# Editing a minibinder against an Ig-like domain-containing protein

The target is an Ig-like domain-containing protein from Archelosauria.

Target sequence: MWMLPLWLWILFPGCVAVTGPRMVTGPEGGSVSVTCSYNWGYEMNGKFWCRKRSSVRCSDGFIIRTSGSEAKVQKGRFSIQDNHSLRVFTATMKNLTETDAGTYHCGVVINSWSDPRHAVEVIVSPAPRTATSTSCSWSA

Starting binder: DLSLVEQIIDYLAAQNDEAGLEPYYEYYYRLYKQTGSPDALRIVRKIQRKVQRMQRRRQRAADGGDPADDAADDAADDQ

Computed backbone of the complex, before any changes:
């Protein structure tokens, strides 16, 4: 009774180390870019993008990661780049397929038990209308 | 003087004053980016370790925390 209600502790603002969009959409055959933000103090840590397995795990390790510098990293159809001044990093997935749809993590690599991360749902929409067989008749 | 700055950082970290550390981090981070000063980098990394430990402790407290994990983090930072 003389203690404050526990719901005030639930309302305490959760200052998460990494934030970003809940959902992004890109067209099949096209690309999607996800920009995630991080708190001050994480500039020189590596940044990562991975497929979610659980709230704290990637399914097959990192798809791609930075080294802690702002150098853009490209690995096939994936890229990631950090901007220390804005405290954001952007992961890009090109040549999207339906199997790319799902939940991913953007996060910060820390030498500890758990890397801070944000879950992002990637939705792959149908290809633009120009992917049909009509292309041959038009160009001729 | 950097020894005084390091003492202030240690004091602010001991008080869990993350907001108090931010201006010191911003100043020395910019100094490092502009000059490459190894002393500025040392200050930046010191603050990084303190802030990241504070955030881990805060997260554990929100999750019903295990004090053993805090002790392990503190030991790693004492290098």
């Amino acid at each position: 009774m003389w203690m404050l209600p526990l719901w005030l502790w639930i309302l305490f603002p959760g200052c998460v180390a990494v934030t970003g969009p809940r959902m992004v959409t890109g067209p099949e055959g096209g690309s999607v870019s996800v920009t995630c933000s991080y708190n001050w103090g994480y500039e020189m840590n590596g940044k990562f993008w991975c497929r979610k397995r659980s709230s704290v795990r990637c399914s097959d390790g990192f798809i791609i990661r930075t080294s802690g510098s702002e150098a853009k990293v490209q690995k096939g159809r994936f890229s990631i780049q950090d901007n220390h001044s804005l405290r954001v990093f952007t992961a890009t997935m090109k040549n999207l397929t339906e199997t790319d749809a799902g939940t991913y993590h953007c996060g910060v690599v820390i030498n500890s038990w758990s890397d801070p991360r944000h879950a992002v749902e990637v939705i792959v929409s149908p290809a633009p209308r120009t992917a049909t067989s009509t292309s041959c008749s038009w160009s001729a | 003087d950097l020894s005084l700055v390091e003492q202030i950082i240690d004091y602010l970290a001991a008080q869990n004053d993350e907001a108090g550390l931010e201006p010191y981090y911003e100043y020395y981070y910019r100094l490092y980016k502009q000059t490459g000063s190894p002393d500025a980098l040392r200050i930046v990394r010191k603050i990084q370790r303190k802030v990241q430990r504070m955030q881990r402790r805060r997260q554990r407290a929100a999750d019903g925390g295990d004090p053993a994990d805090d002790a392990a983090d503190d030991a790693a930072d004492d290098q």

All structures and outcomes here are computed by a structure prediction model, and none has been tested experimentally.

## D69->V

The binder's D69, in helix 4, makes no lasting contact with the target. How does D69->V compare with the starting design, the initial baseline?

Prediction: Predicted binding is essentially unchanged, and the baseline stays. V69 also lies outside the interface, which probably explains the indifference. Elsewhere, binder L21 settles against target W40.

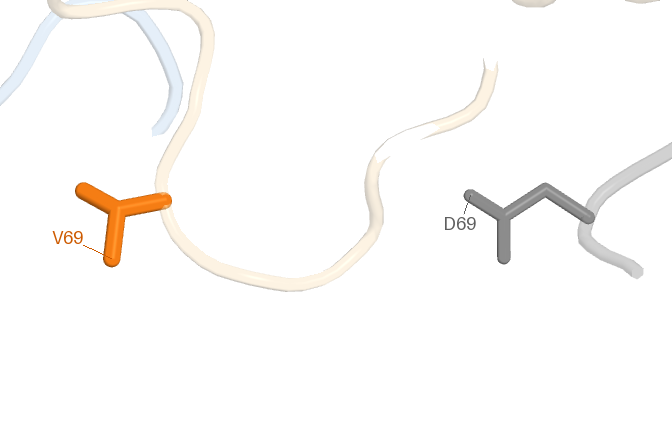
D69->V, with the old binder overlaid on the new pose and no target residue near enough to draw; close-ups show old side chains gray, new ones orange and target residues blue. Here and below, any dashes link polar atoms that lie close in one sampled model; some don't hold up in repeat predictions, and the text doesn't count them.

## I47->S and A72->L

Binder I47, in helix 3, rests against target W40, while A72 in helix 4 has no stable contact. What follows from I47->S with A72->L?

Prediction: The variant scores below the baseline and is dropped. Its placement on the target is uncertain. Serine may remove useful nonpolar surface beside W40, though the two edits cannot be separated.

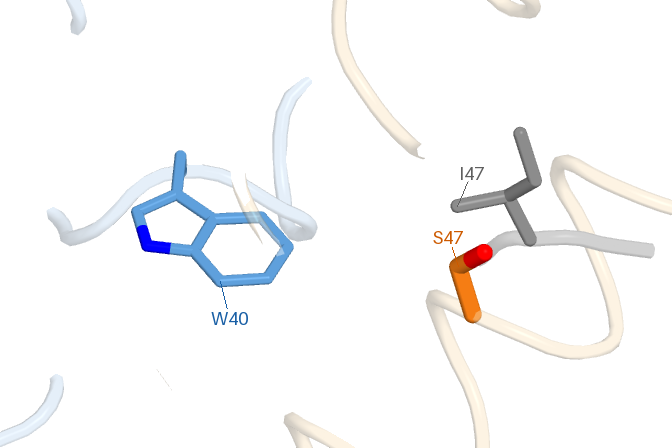
I47->S beside target W40.

## L21->I and V44->A

Binder L21 (helix 2) grazes target W40, and binder V44 (helix 3) grazes target M44. Do L21->I and V44->A matter?

Prediction: Predicted binding is greatly reduced, with no reliable pose, and neither edit is kept. Such light contacts hardly explain the loss; these residues may instead support the packing between the binder's helices.

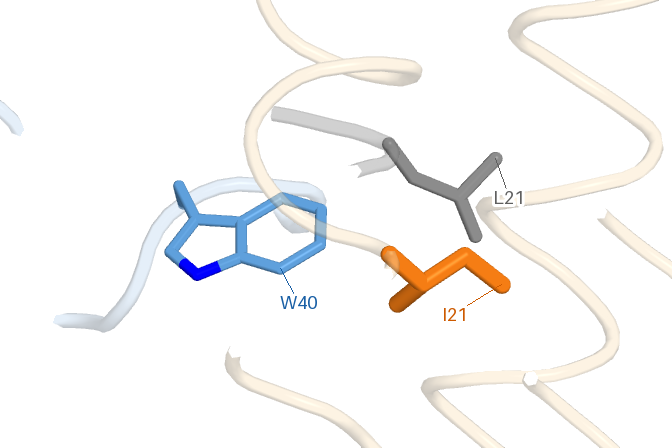
L21->I near target W40.

## E22->P

Binder E22, in helix 2, lies against target W40. What does E22->P do?

Prediction: The edit is predicted to be damaging and is discarded. The binder can no longer be placed with confidence. Proline lacks a backbone NH and may distort the helix facing W40.

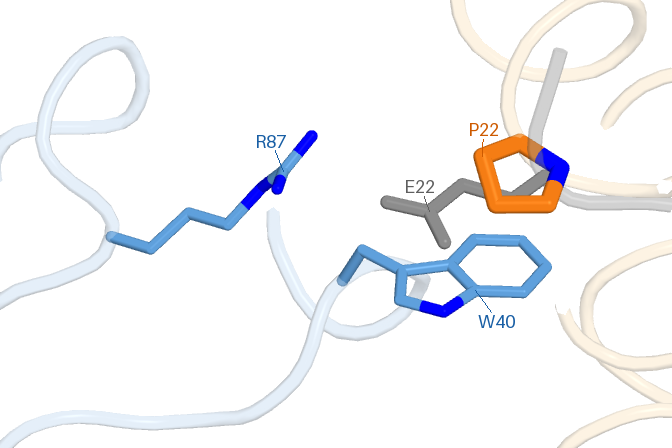
E22->P with target W40 and R87.

## K33->F

Binder K33, in helix 2, forms a salt bridge with target E70. How does K33->F fare?

Prediction: It scores below the baseline, so lysine stays. The pose is uncertain, but phenylalanine cannot pair with a carboxylate, which is a plausible cause.

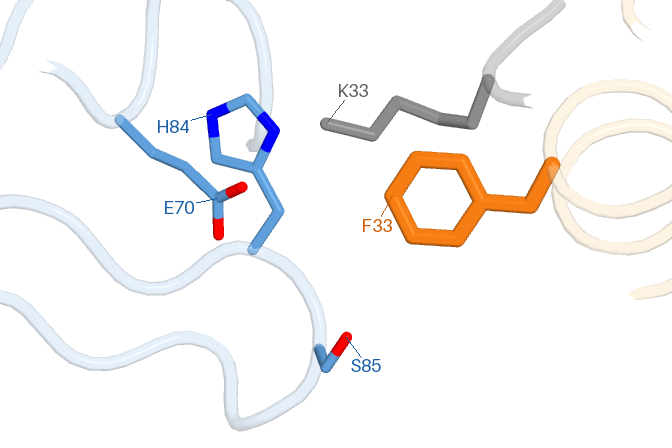
K33->F with target E70, H84 and S85.

## Y32->M

Binder Y32, in helix 2, only brushes target M44. What is the effect of Y32->M?

Prediction: The edit is predicted to be tolerated, without displacing the baseline. M32 fits more closely against M44, but one nonpolar surface seems to serve about as well as the other.

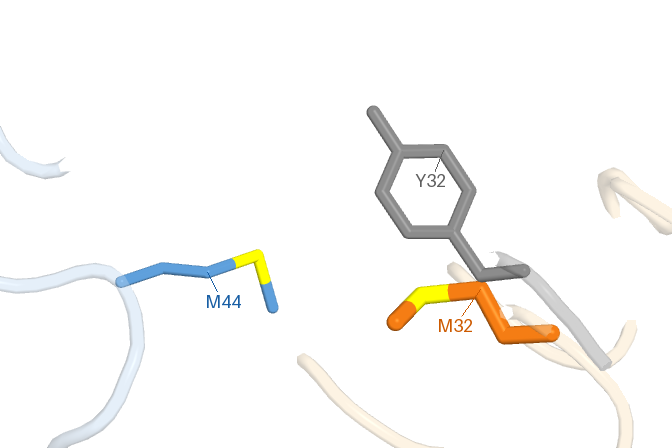
Y32->M beside target M44.

## Q55->N

Binder Q55, in helix 3, leans on target Y42 and hydrogen-bonds to it. What happens when Q55->N shortens the side chain?

Prediction: Predicted binding is improved, and this variant becomes the baseline. N55 keeps the hydrogen bond but gives up the packing. The shorter amide may lose less flexibility on forming that bond, although the contacts alone do not explain the gain.

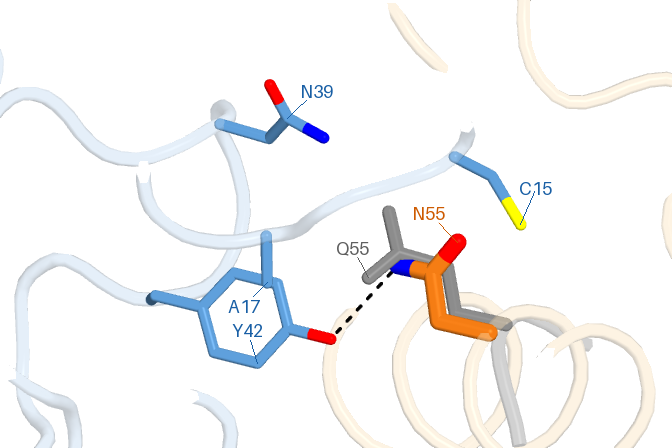
Q55->N with target C15, A17, N39 and Y42.

## E26->R and L41->I

Binder E26 (helix 2) forms a salt bridge with target R87, and binder L41 (helix 3) sits against target M44. How do E26->R and L41->I perform?

Prediction: The pair scores far below the baseline and is set aside. I41 still meets M44, and binder K33 regains a bridge to target E70 that the baseline lacks, but R26 has no lasting partner. Reversing the charge opposite R87 is the likelier cause, though it is not tested alone.

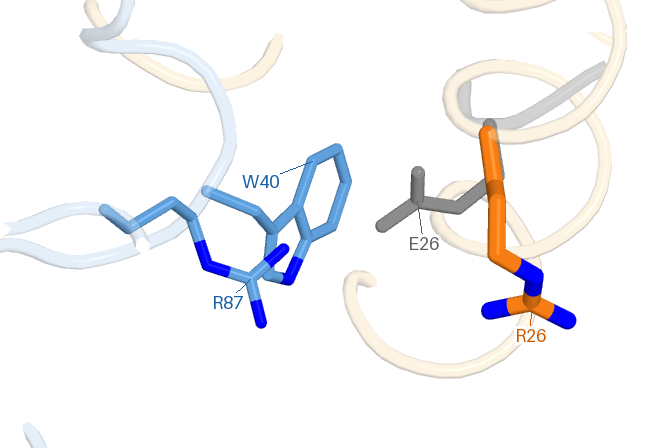
E26->R with target W40 and R87.

## Y29->F and Q48->M

Binder Y29 (helix 2) covers target E43 and M44, while binder Q48 (helix 3) touches target G41. What comes of Y29->F with Q48->M?

Prediction: Together they are predicted to be advantageous, and both enter the baseline. F29 reaches target H84 as well as E43 and M44, and M48 turns to target M44. Binder K33 bridges to target E70 and hydrogen-bonds to H84, while binder E22 hydrogen-bonds to target W40. A more nonpolar pocket around M44 may account for the gain.

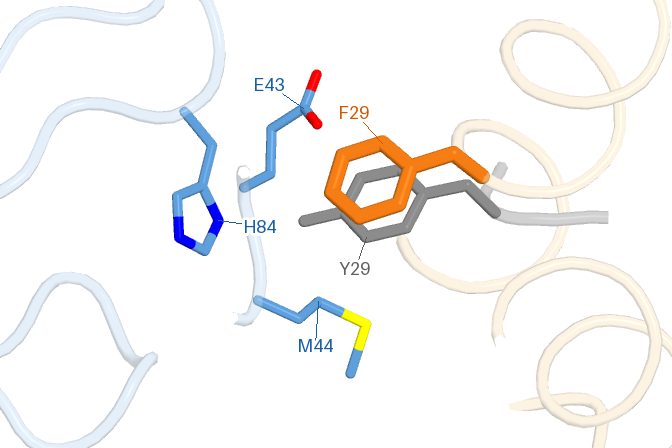
Y29->F with target E43, M44 and H84.

## L21->K and Q52->N

Binder L21 lightly touches target W40. Binder Q52, in helix 3, rests on target Y42 and hydrogen-bonds to target N45 and the G41 backbone. Where do L21->K and Q52->N leave the design?

Prediction: Predicted binding is sharply reduced, no dependable pose emerges, and the baseline stands. Asparagine may be too short for glutamine's partners, or lysine may disturb a nonpolar site.

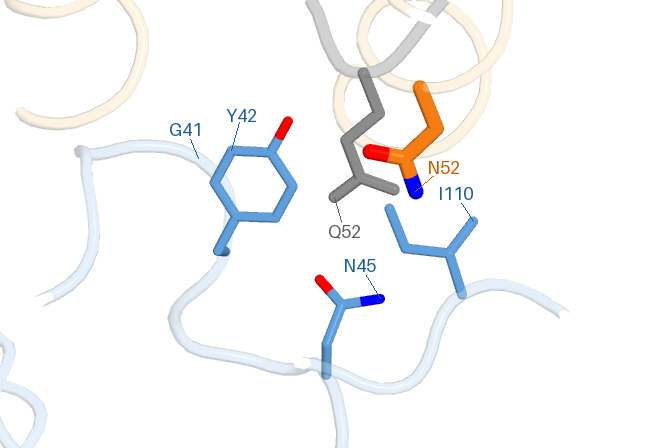
Q52->N with target G41, Y42, N45 and I110, the variant overlaid on the earlier design's pose.

## F29->H

Binder F29 lies across target E43, M44 and H84. How does another ring, F29->H, compare?

Prediction: It scores well below the baseline, and F29 remains. H29 touches only E43, and binder K33 loses its hydrogen bond to H84. The smaller, more polar ring probably makes a poor cover for M44.

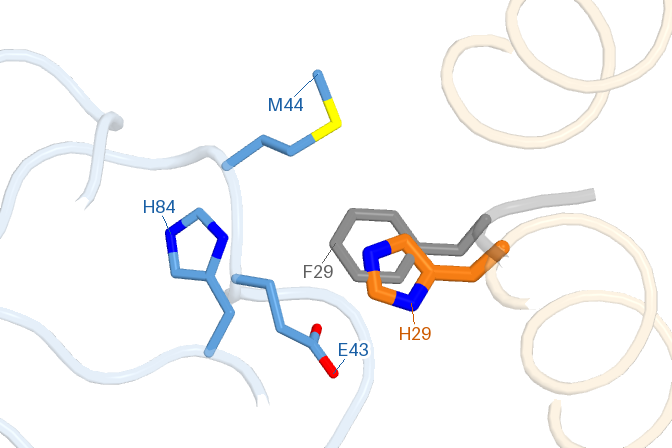
F29->H with target E43, M44 and H84.

## E22->R and Q59->A

Binder E22 lies against target W40 and hydrogen-bonds to it, whereas binder Q59, in helix 3, has no regular partner. What do E22->R and Q59->A bring?

Prediction: Predicted binding is improved, and both edits are carried forward. R22 stays against W40 without the hydrogen bond, despite the positive charge of target R87 nearby. A59 grazes target C15, and binder I47 loses its packing with W40. Arginine often pairs well with tryptophan, but this variant cannot apportion the credit.

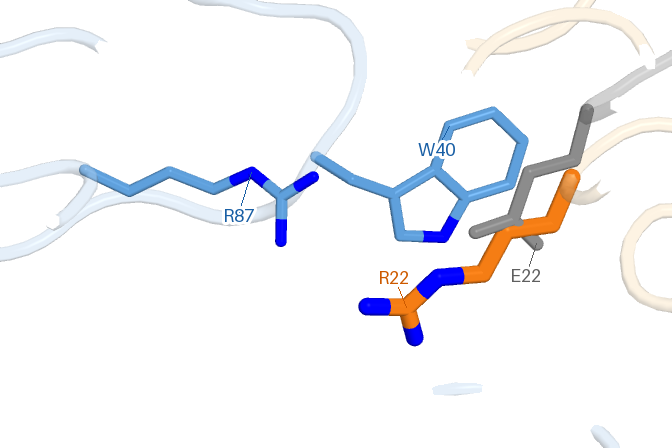
E22->R with target W40 and R87.

## R22->Q and N55->H

Binder R22 rests on target W40, and binder N55 hydrogen-bonds to target Y42. What results from R22->Q with N55->H?

Prediction: The variant scores about level with the baseline, which is retained. Q22 lies on W40 and hydrogen-bonds to it. H55 preserves the bond to Y42 and presses against that residue and target G14. Both replacements appear workable, although opposing effects could be cancelling.

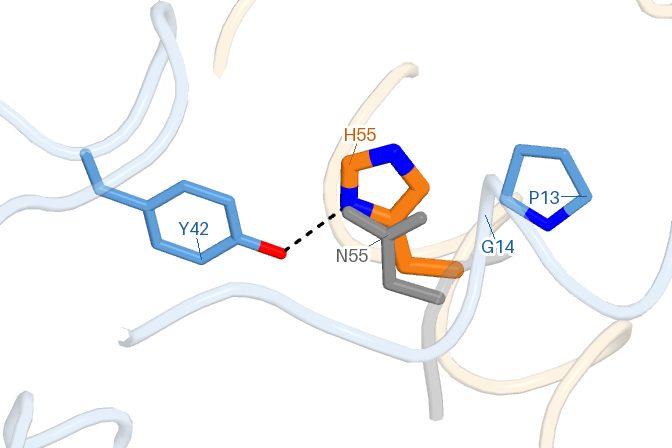
N55->H with target P13, G14 and Y42.

## Q52->S

Binder Q52 links target G41, Y42 and N45. What does Q52->S, a small polar substitution, do?

Prediction: The edit is predicted to be severely damaging and is rejected. S52 holds no contact and the binder shifts. Its Y25 and M48 pick up new contacts with target G41, but M48 leaves target M44 and binder N55 loses its bond to Y42. Serine presumably cannot reach far enough to anchor this loop.

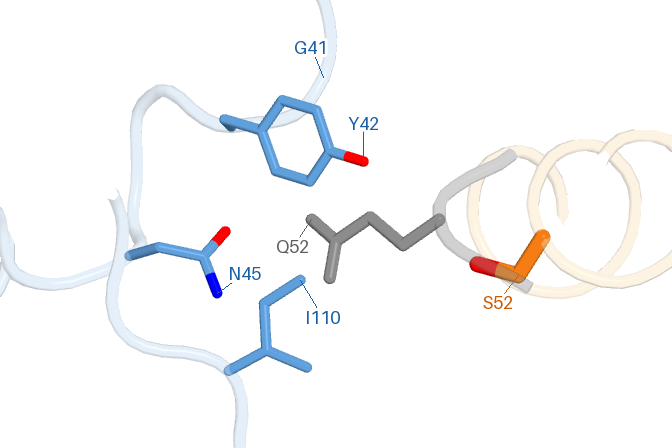
Q52->S with target G41, Y42, N45 and I110.

## Q52->R

Binder Q52 hydrogen-bonds to target N45 and the G41 backbone while lying on Y42. How does the longer side chain of Q52->R fare?

Prediction: It scores far below the baseline, so glutamine stays. R52 loses those partners and lies against target I110, while binder R56 meets target W113. The site seems to need both glutamine's length and its amide, which can donate and accept hydrogen bonds.

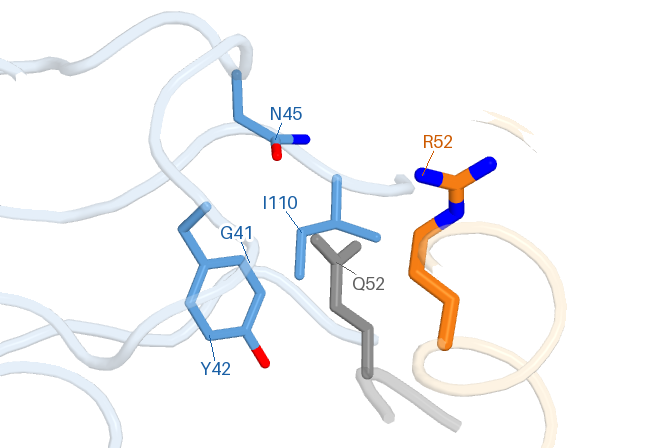
Q52->R with target G41, Y42, N45 and I110.

## R22->E

Binder R22 touches target W40 close to target R87. What happens when R22->E restores the original residue?

Prediction: Predicted binding is greatly reduced, and R22 is kept. E22 still touches W40 but forms no bridge to R87. Arginine thus matters in this background, though the contacts do not show why. Since glutamine is tolerated alongside H55, avoiding negative charge here may count for more than having a positive one.

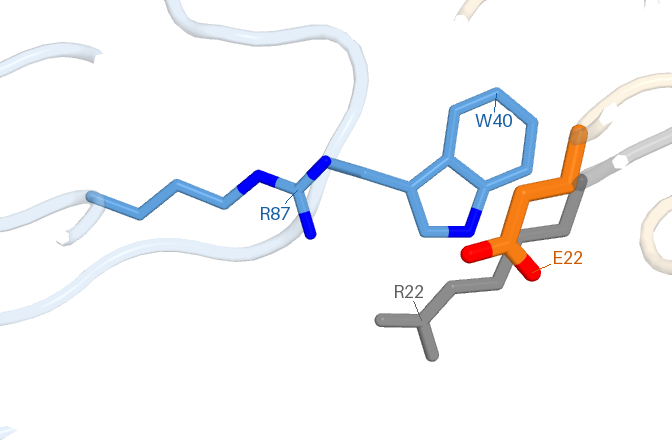
R22->E with target W40 and R87.

## F29->Y

Binder F29 contacts target E43, M44 and H84. What does F29->Y change by putting the hydroxyl back?

Prediction: The variant scores below the baseline and is not adopted. Y29 still covers E43 and M44 and hydrogen-bonds to H84, and binder I47 returns to target W40. However, binder K33 loses its links to target E70 and H84. The hydroxyl may compete with that lysine, which would favor a wholly nonpolar ring.

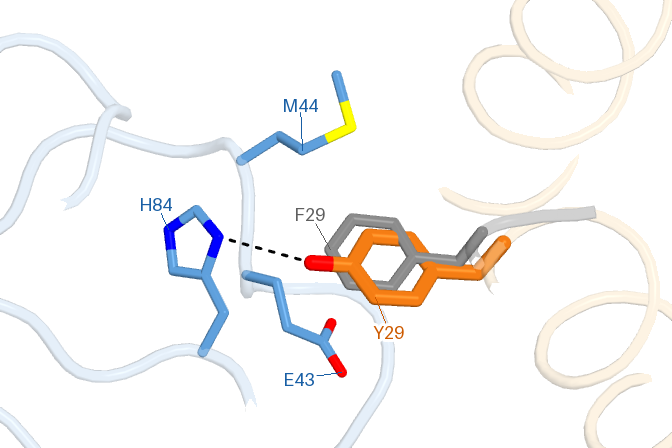
F29->Y with target E43, M44 and H84.

## N55->V

Binder N55 hydrogen-bonds to target Y42. What is the result of N55->V?

Prediction: The edit is predicted to be damaging, and N55 stays. V55 merely skims Y42, binder Q52 loses its bond to the target's G41 backbone, and binder E26 comes near the like-charged target E43. Glutamine, asparagine and histidine all hydrogen-bond to Y42, so valine's inability to do so is a likely cause.

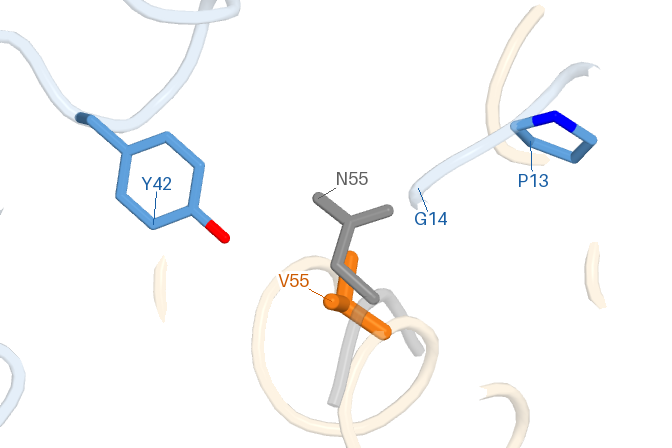
N55->V with target P13, G14 and Y42.

## The final design

The best design carries E22->R, Y29->F, Q48->M, Q55->N and Q59->A. It scores far above the starting binder, and its interface is predicted with confidence.

Final binder: DLSLVEQIIDYLAAQNDEAGLRPYYEYYFRLYKQTGSPDALRIVRKIMRKVQRMNRRRARAADGGDPADDAADDAADDQ

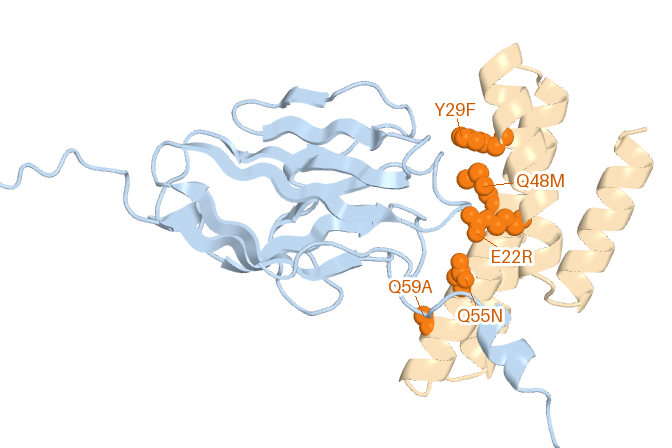
The whole final complex, with the target pale blue, the binder pale orange and side chains that differ from the start as orange spheres.

## What this target wants

The predictions favor a binder whose helices 2 and 3 enclose the target loop from W40 to N45. Target W40 is covered by binder E18, R22, Y25 and V51, with Y25 also hydrogen-bonding to target E43. Target M44 sits among binder F29, Y32, L41 and M48. Phenylalanine is preferred at binder position 29, while position 32 accepts tyrosine or methionine.

Among polar contacts, the predictions favor binder Q52 for target G41, Y42 and N45, and asparagine or perhaps histidine at position 55 to hydrogen-bond to Y42. At the edges, they favor binder K33 opposite target E70 and, less certainly, binder E26 opposite target R87.

They argue against proline or glutamate at binder position 22, histidine or tyrosine at 29, phenylalanine at 33, serine or arginine at 52, and valine at 55. Binder L21, V44 and I47 also seem best left alone, although that evidence comes only from paired edits.